# A nanobody against a bacterial type-4 uracil-DNA glycosylase

A tryptophan on a helix near the C-terminus is the landmark of this site on a bacterial type-4 uracil-DNA glycosylase, an enzyme that removes uracil from DNA. All structures and binding outcomes here were computed, and none was measured.

Target sequence: MSFDKTWANLSETVKECQKCSLCDTRNHTVFGEGDVNAKLFFVGEAPGKDEDLSGKPFVGRAGKLLTKMIIAMGLQREDVFIANILKCRPPDNRNPSSEEIEKCVPYLKRQISIIQPKILCTLGSFATKTLLEEETPISKLRGKVYSYEGVSLVPTFHPAYLLRNASMKAKAWQDLQLVMKLLDTR

Starting nanobody: QVQLQESGGGSVQAGGSLTLSCAASGYPVYNILNGWFRQAPGKENEGVAAIGSIGGRTTYADSVKGRFTISRDNAKDTVYLRMNSLKPEDTAIYYCASLRVDFVTDRIFTYWGQGTQVTVSS

The predicted pose of the binder on its target:
Amino acid sequence: MSFDKTWANLSETVKECQKCSLCDTRNHTVFGEGDVNAKLFFVGEAPGKDEDLSGKPFVGRAGKLLTKMIIAMGLQREDVFIANILKCRPPDNRNPSSEEIEKCVPYLKRQISIIQPKILCTLGSFATKTLLEEETPISKLRGKVYSYEGVSLVPTFHPAYLLRNASMKAKAWQDLQLVMKLLDTR
Amino acid sequence: QVQLQESGGGSVQAGGSLTLSCAASGYPVYNILNGWFRQAPGKENEGVAAIGSIGGRTTYADSVKGRFTISRDNAKDTVYLRMNSLKPEDTAIYYCASLRVDFVTDRIFTYWGQGTQVTVSS
């Protein structure tokens, strides 16, 4: 099966997914967005209200900050791929349940295997702990390079956390500079 | 603190070519979004082309696609606009511009050059 057919099939599968109860409360699934050949793949937690309504990842207040982070790296959103662990919004933006993660994360893992990015940048504790299967707090994990199935993984703070904690932006910027350094290596 | 200086403007006949240069100082061009804008007499400022930091992803206005090429030389901190198949409609003052976002302070900096005149005769 060609790359385009595999990607299109996954996109259709996610669009119609009914594997967990979030299908009963979502407006749209949020597959992800960006370059399917991207070298840099940002991974967040779950869609919020604006993402659920639009079907696009990271378009609300936290999403606008992520866009600023990408532009600060000298990139545009079209240069990267952006997705979440969950494709459906939890009601009232509650934290995802273990069952929801178990049912949904295979889609993200499939996206990573298809895109084969050079760098995964996980945004916040949830995405980081899910992919690394690690319970260590994000404050101790960030600033270092890890591996997910041969792909370099750099954790940083979630943009929503940075909106509430502007003093942590300097540390997040250090993490983004680490990402840029890794992208520049050959 | 970013300073931009354009060069390479001038007069050419329709169908001719010019290459504009934009020399940058005070910040590396490979870490910021760079672009070219133009303003024809009596017209509003129009975006022409832009180039990003990684891999040189480029965008172009529909009016110049296939004729203009934006590029950069990171060693020289210089951005170029190669203009082929020039038309009288391309007559304008061309400005290079840079957009830098300081994520930590939530500040956006837009830097502009002084402009260089391009005149295309029929």

Numbering is sequential along each chain, with no antibody scheme applied. At the start, the binder's CDR3 loop laid Phe103 against that tryptophan, Trp173, and the target's Leu65, Met69, Leu162 and Lys169. Binder Val101 and Val104 packed alongside, and Asp106 paired with target Lys68. In CDR2, Ser53 hydrogen-bonded to the target's Met73 and Gly74 backbone, and Arg57 formed a salt bridge with target Asp79. Each candidate was made by swapping binder residues in the best design so far and was compared with it.

1. Ser53Gly with Val104Ile ranked about the same as the start and was not kept. Gly53 lost serine's side-chain hydrogen bonds but retained the backbone bond to target Gly74. Ile104 covered target Ala170 and Trp173, as valine had. Either both swaps were mild or their effects cancelled.

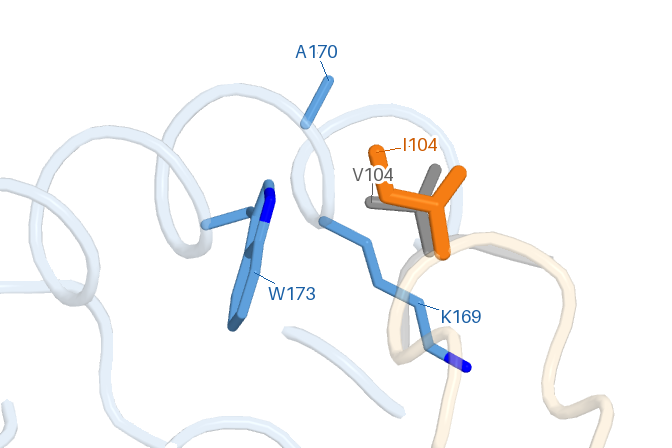
Val104Ile beside target Lys169, Ala170 and Trp173, with the old side chain gray, the new one orange and target residues blue. Only one of the repeated predictions is pictured each time, with dashes for its possible hydrogen bonds; the text counts only contacts that most of the models share.

2. Ile32Leu, Ser53Leu, Val101Phe and Phe103Glu came out far behind in the prediction, with no reliable placement on the target. Glu103 put a charge where a ring had lain among largely nonpolar side chains, a plausible cause, although the added bulk at 53 and 101 could also have mattered.

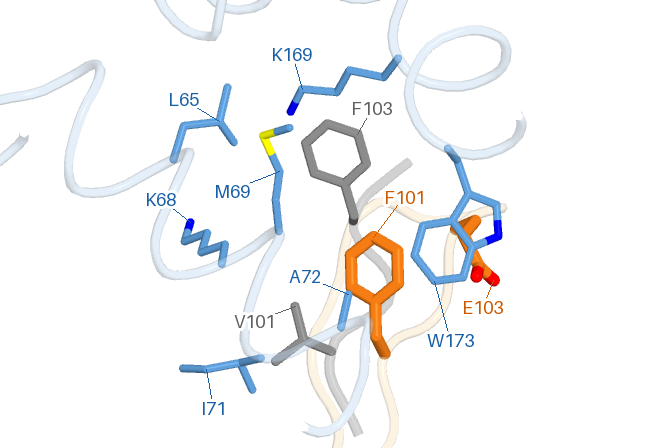
Phe103Glu and Val101Phe, overlaid on the earlier pose, near target Leu65, Met69, Ile71 and Trp173.

3. The combination of Ser53Thr, Val101Ile, Phe103Arg and Val104Pro ranked far worse, and its position on the target was uncertain. A positive charge may have suited the hydrophobic patch around target Trp173 no better than a negative one, but three other swaps came with it.

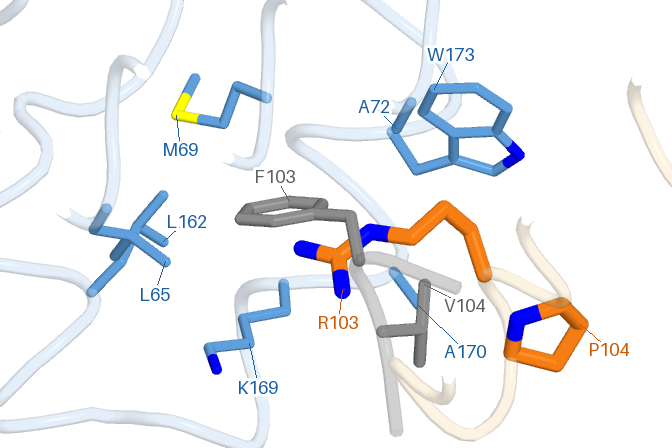
Phe103Arg and Val104Pro, overlaid on the earlier pose, near target Met69, Ala170 and Trp173.

4. With Ser53Asn, Ile54Val, Arg57Tyr and Leu99Asp, the design ranked much worse and found no dependable pose. Tyrosine could not replace arginine's salt bridge to target Asp79, valine shortened the side chain that had reached target Leu75 and Leu183, and Asp99 brought a charge near target Ile71. Any of these might have contributed.

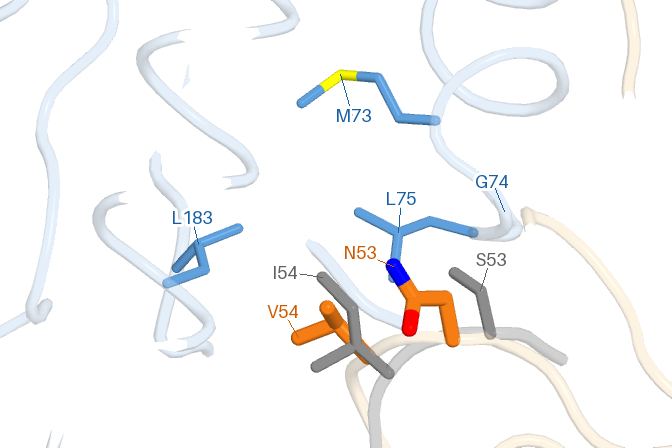
Ile54Val and Ser53Asn near target Met73, Gly74, Leu75 and Leu183.

5. Ile32Arg, Leu33Ile, Gly52Ser and Val104Ile came out ahead in the prediction, and all were carried forward. In CDR1, Leu33 had only grazed target Gln76, whereas Ile33 packed against Ile71, Gly74, Leu75 and Gln76. Ser52 added contact with target Leu75 and a hydrogen bond to Asp79. Arg32 stayed peripheral and Ile104 kept valine's partners, so fuller coverage of the target's loop seemed the likeliest explanation.

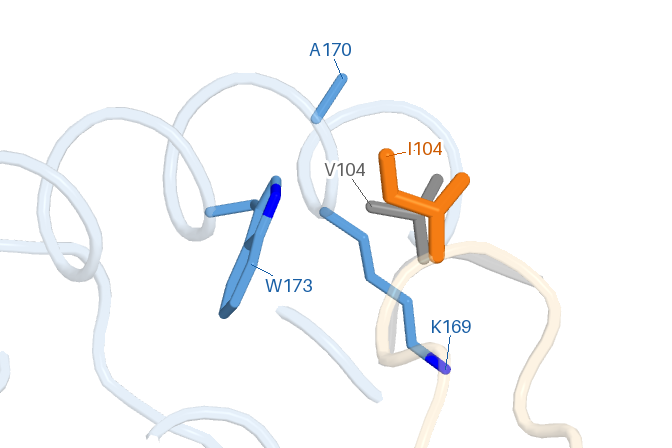
Val104Ile next to target Lys169, Ala170 and Trp173.

6. Val101Ala with Ile104Pro fell far behind in the prediction and gave no trustworthy pose. Val101 had rested on target Lys68, Ile71 and Ala72, and Ile104 on Ala170 and Trp173. Alanine offers less nonpolar surface and proline restricts the backbone, so the pair may have undermined CDR3 on both sides of Phe103.

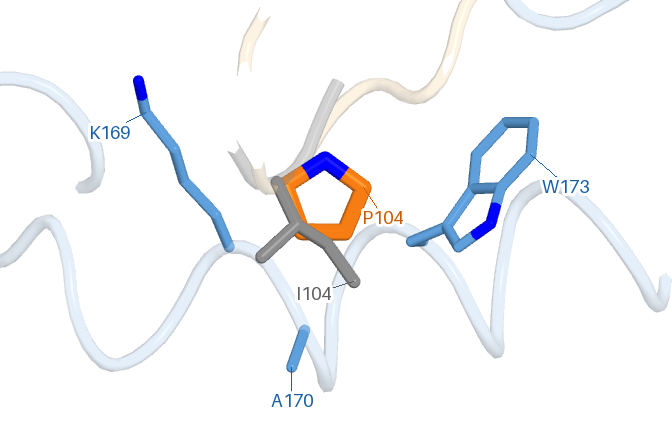
Ile104Pro near target Lys169, Ala170 and Trp173.

7. Asn31Glu and Val101Pro together ranked far worse. Pro101 kept target Ile71 and Ala72 but lost Lys68, while position 31 remained marginal. The binder shifted, and Ile33 left target Ile71, Leu75 and Gln76, a loss that new packing elsewhere apparently did not offset.

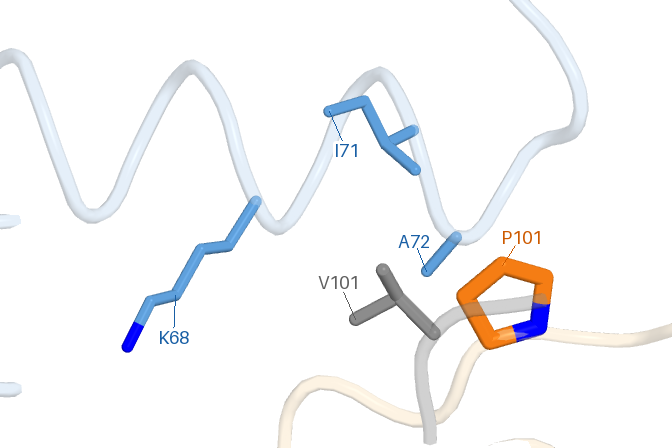
Val101Pro beside target Lys68, Ile71 and Ala72.

8. Arg32Lys with Ser52Pro came out level in the prediction and was set aside. Lysine, like arginine, only brushed target Gly74. Proline gave up the hydrogen bond to target Asp79 and most contact with Leu75, suggesting that these interactions of Ser52 were not indispensable.

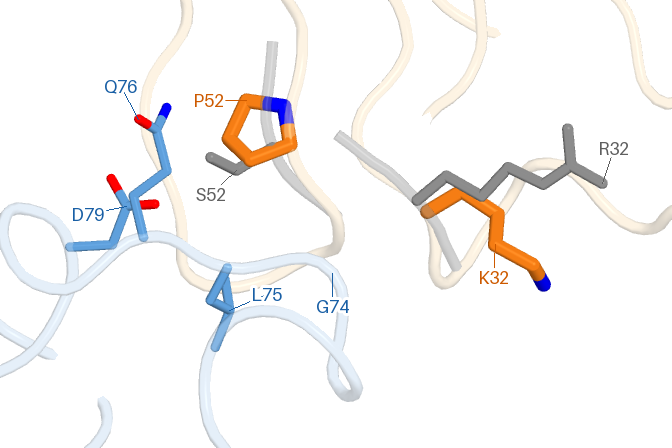
Ser52Pro and Arg32Lys near target Gly74, Leu75, Gln76 and Asp79.

9. The candidate carrying Asn34Phe and Thr105Lys ranked better and became the best design so far. Neither position, in CDR1 and CDR3 respectively, touched the target consistently before or after. Ile104 gained target Lys169, and Asp106 lost packing against Lys68 while keeping the salt bridge. The contacts did not clearly explain the gain, which may have come through loop shape.

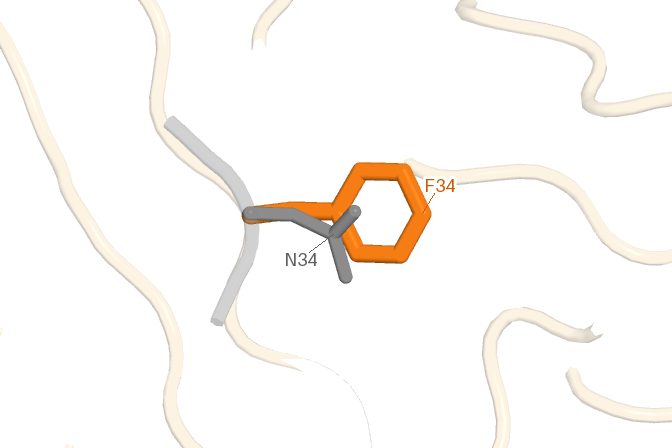
Asn34Phe, with no target residue close enough to be drawn.

10. Ser53Thr plus Ile104Met ranked much worse. Thr53 kept the backbone bond to target Gly74 and reached Leu75, but lost serine's side-chain hydrogen bonds. Met104 retained target Lys169 and Ala170 but left Trp173. Since glycine had been tolerated at 53, threonine's extra bulk or the lost tryptophan contact seemed likelier causes than the missing bonds alone.

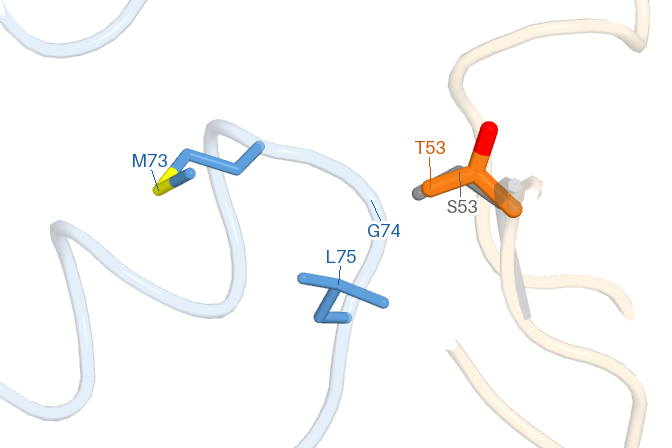
Ser53Thr against target Met73, Gly74 and Leu75.

11. Ile54Leu and Asp106Asn finished far behind in the prediction. Position 54 moved from target Asp184 to Leu75 and Leu183, while neutral Asn106 made a hydrogen bond to target Lys68 in place of the salt bridge. Arg57 also lost hydrogen bonds to target Glu78 and Asp79. Weaker polar anchoring in both loops could account for the result.

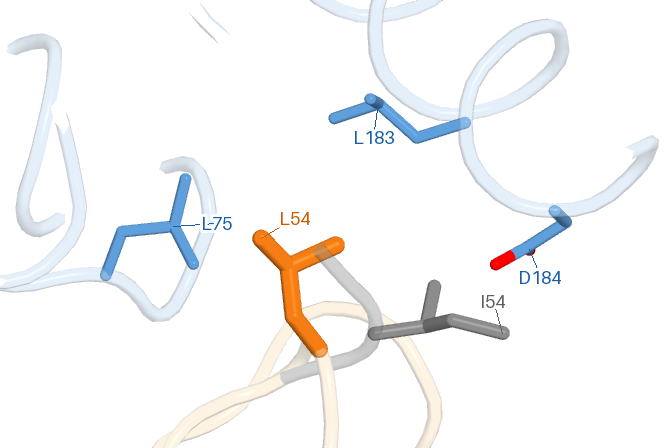
Ile54Leu near target Leu75, Leu183 and Asp184.

12. Swapping in Tyr30Arg and Val101Glu made the design rank far worse. Arg30 turned a hydrogen bond with target Asp184 into a salt bridge, but Glu101 lost target Ala72 and the pose shifted. Despite Lys68 nearby, a carboxylate was probably a poor partner for the nonpolar surface around target Ile71.

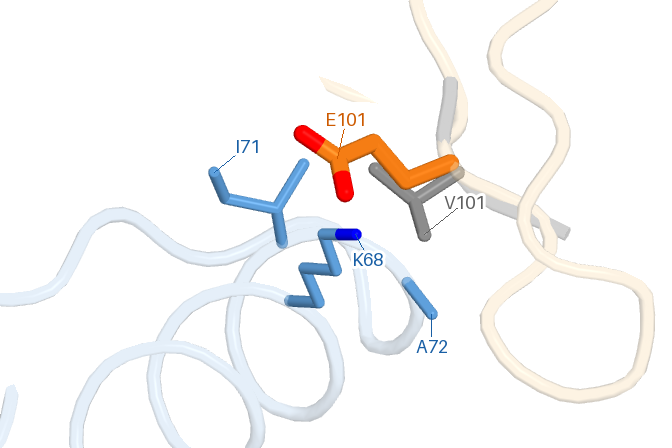
Val101Glu beside target Lys68, Ile71 and Ala72.

13. Ser52Ala with Arg57Ser came out well behind in the prediction. Ala52 still touched target Leu75 but could not hydrogen-bond to Asp79. Ser57 made a hydrogen bond to Asp79, yet lost arginine's salt bridge and its hold on Glu78. Because Pro52 had been tolerated without serine's bond, losing the arginine was the stronger suspect.

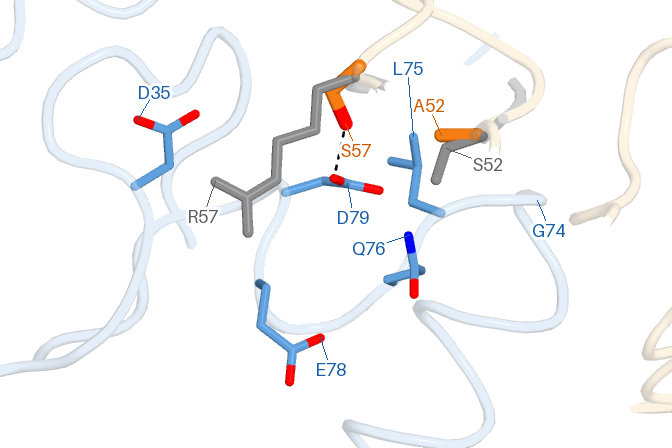
Ser52Ala and Arg57Ser near target Leu75, Glu78 and Asp79.

14. Gly55Arg and Phe103Trp ranked far worse, leaving no convincing pose. Tryptophan may have been too large for the space phenylalanine filled among target Leu65, Met69 and Trp173. Equally, arginine may have crowded CDR2, where glycine had lain near target Lys39, Leu75, Asp79 and Leu183.

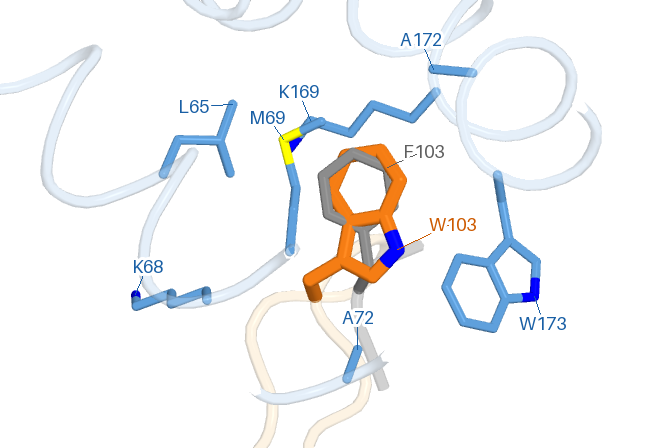
Phe103Trp among target Leu65, Met69, Lys169 and Trp173.

15. Pro28Thr, Val29Ile, Ser52Gly and Ile104Leu together landed far behind in the prediction. The two CDR1 positions had no steady target partners, and Leu104 kept isoleucine's. Gly52 lost target Leu75 and Asp79, and Phe103 lost target Ala172. Given the tolerance of Pro52, these contacts explained little, and altered loop flexibility may have played a part.

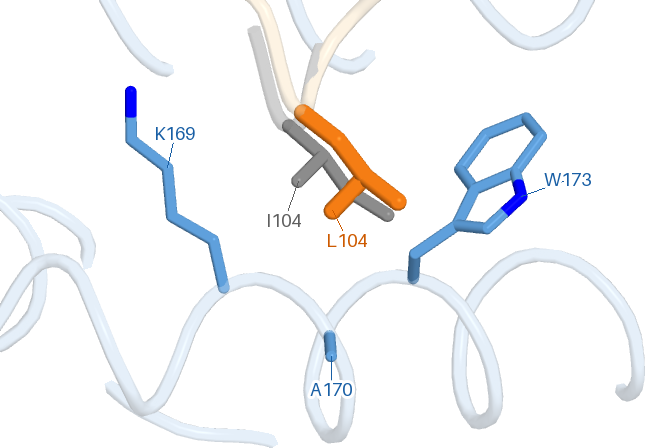
Ile104Leu beside target Lys169, Ala170 and Trp173.

16. Leu99Ile with Thr110Ile ranked better, and both swaps were kept. Ile99 packed against target Ile71 as leucine had, and position 110 stayed off the interface. Phe103 gained target Ala72, so these CDR3 swaps may have helped indirectly by adjusting how the loop sat.

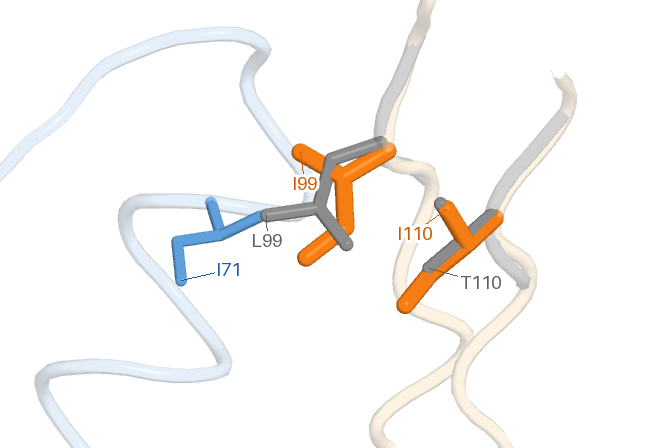
Leu99Ile and Thr110Ile, with target Ile71.

17. Gly56Ala and Asp106Ser came out far behind in the prediction. Ser106 lost the salt bridge to target Lys68, and Ala56 lacked even glycine's faint contact with target Leu75 and Asp79. Ile33 and Ser52 also came away from Leu75. Both the missing charge and a less flexible CDR2 were plausible causes.

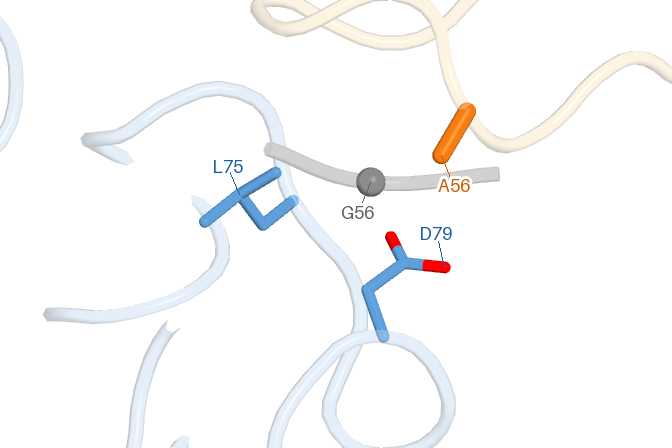
Gly56Ala near target Leu75 and Asp79.

Candidate 16 was the best overall, ranking far better than the start with a confidently predicted interface. It carried Ile32Arg, Leu33Ile, Asn34Phe, Gly52Ser, Leu99Ile, Val104Ile, Thr105Lys and Thr110Ile.

Final nanobody: QVQLQESGGGSVQAGGSLTLSCAASGYPVYNRIFGWFRQAPGKENEGVAAISSIGGRTTYADSVKGRFTISRDNAKDTVYLRMNSLKPEDTAIYYCASIRVDFIKDRIFIYWGQGTQVTVSS

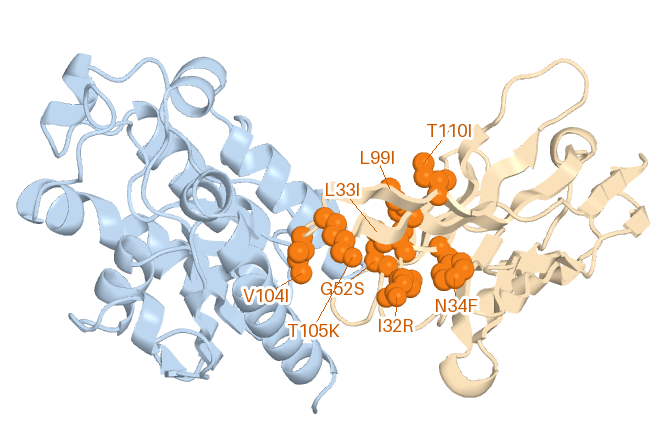
The final complex, with the target pale blue, the binder pale orange and side chains that differ from the start as orange spheres.

Swaps always came in groups, so preferences at single positions remained inferences. The predictions favored a hydrophobic CDR3: Phe103 among target Leu65, Met69 and Trp173, isoleucine or valine at 104 against Trp173, and Val101 and Ile99 on target Ile71. Along the target's Gly74 to Gln76 loop, they favored Ile33 and a small residue at 53, with Ser52 a useful but replaceable neighbor. They also favored two charge pairs, binder Arg57 with target Asp79 and binder Asp106 with target Lys68. Changes to avoid, judging by the candidates that ranked worse, were breaking either pair, adding charge at 101 or 103, placing proline at 101 or 104, enlarging 53 or 103, and replacing the glycines at 55 and 56.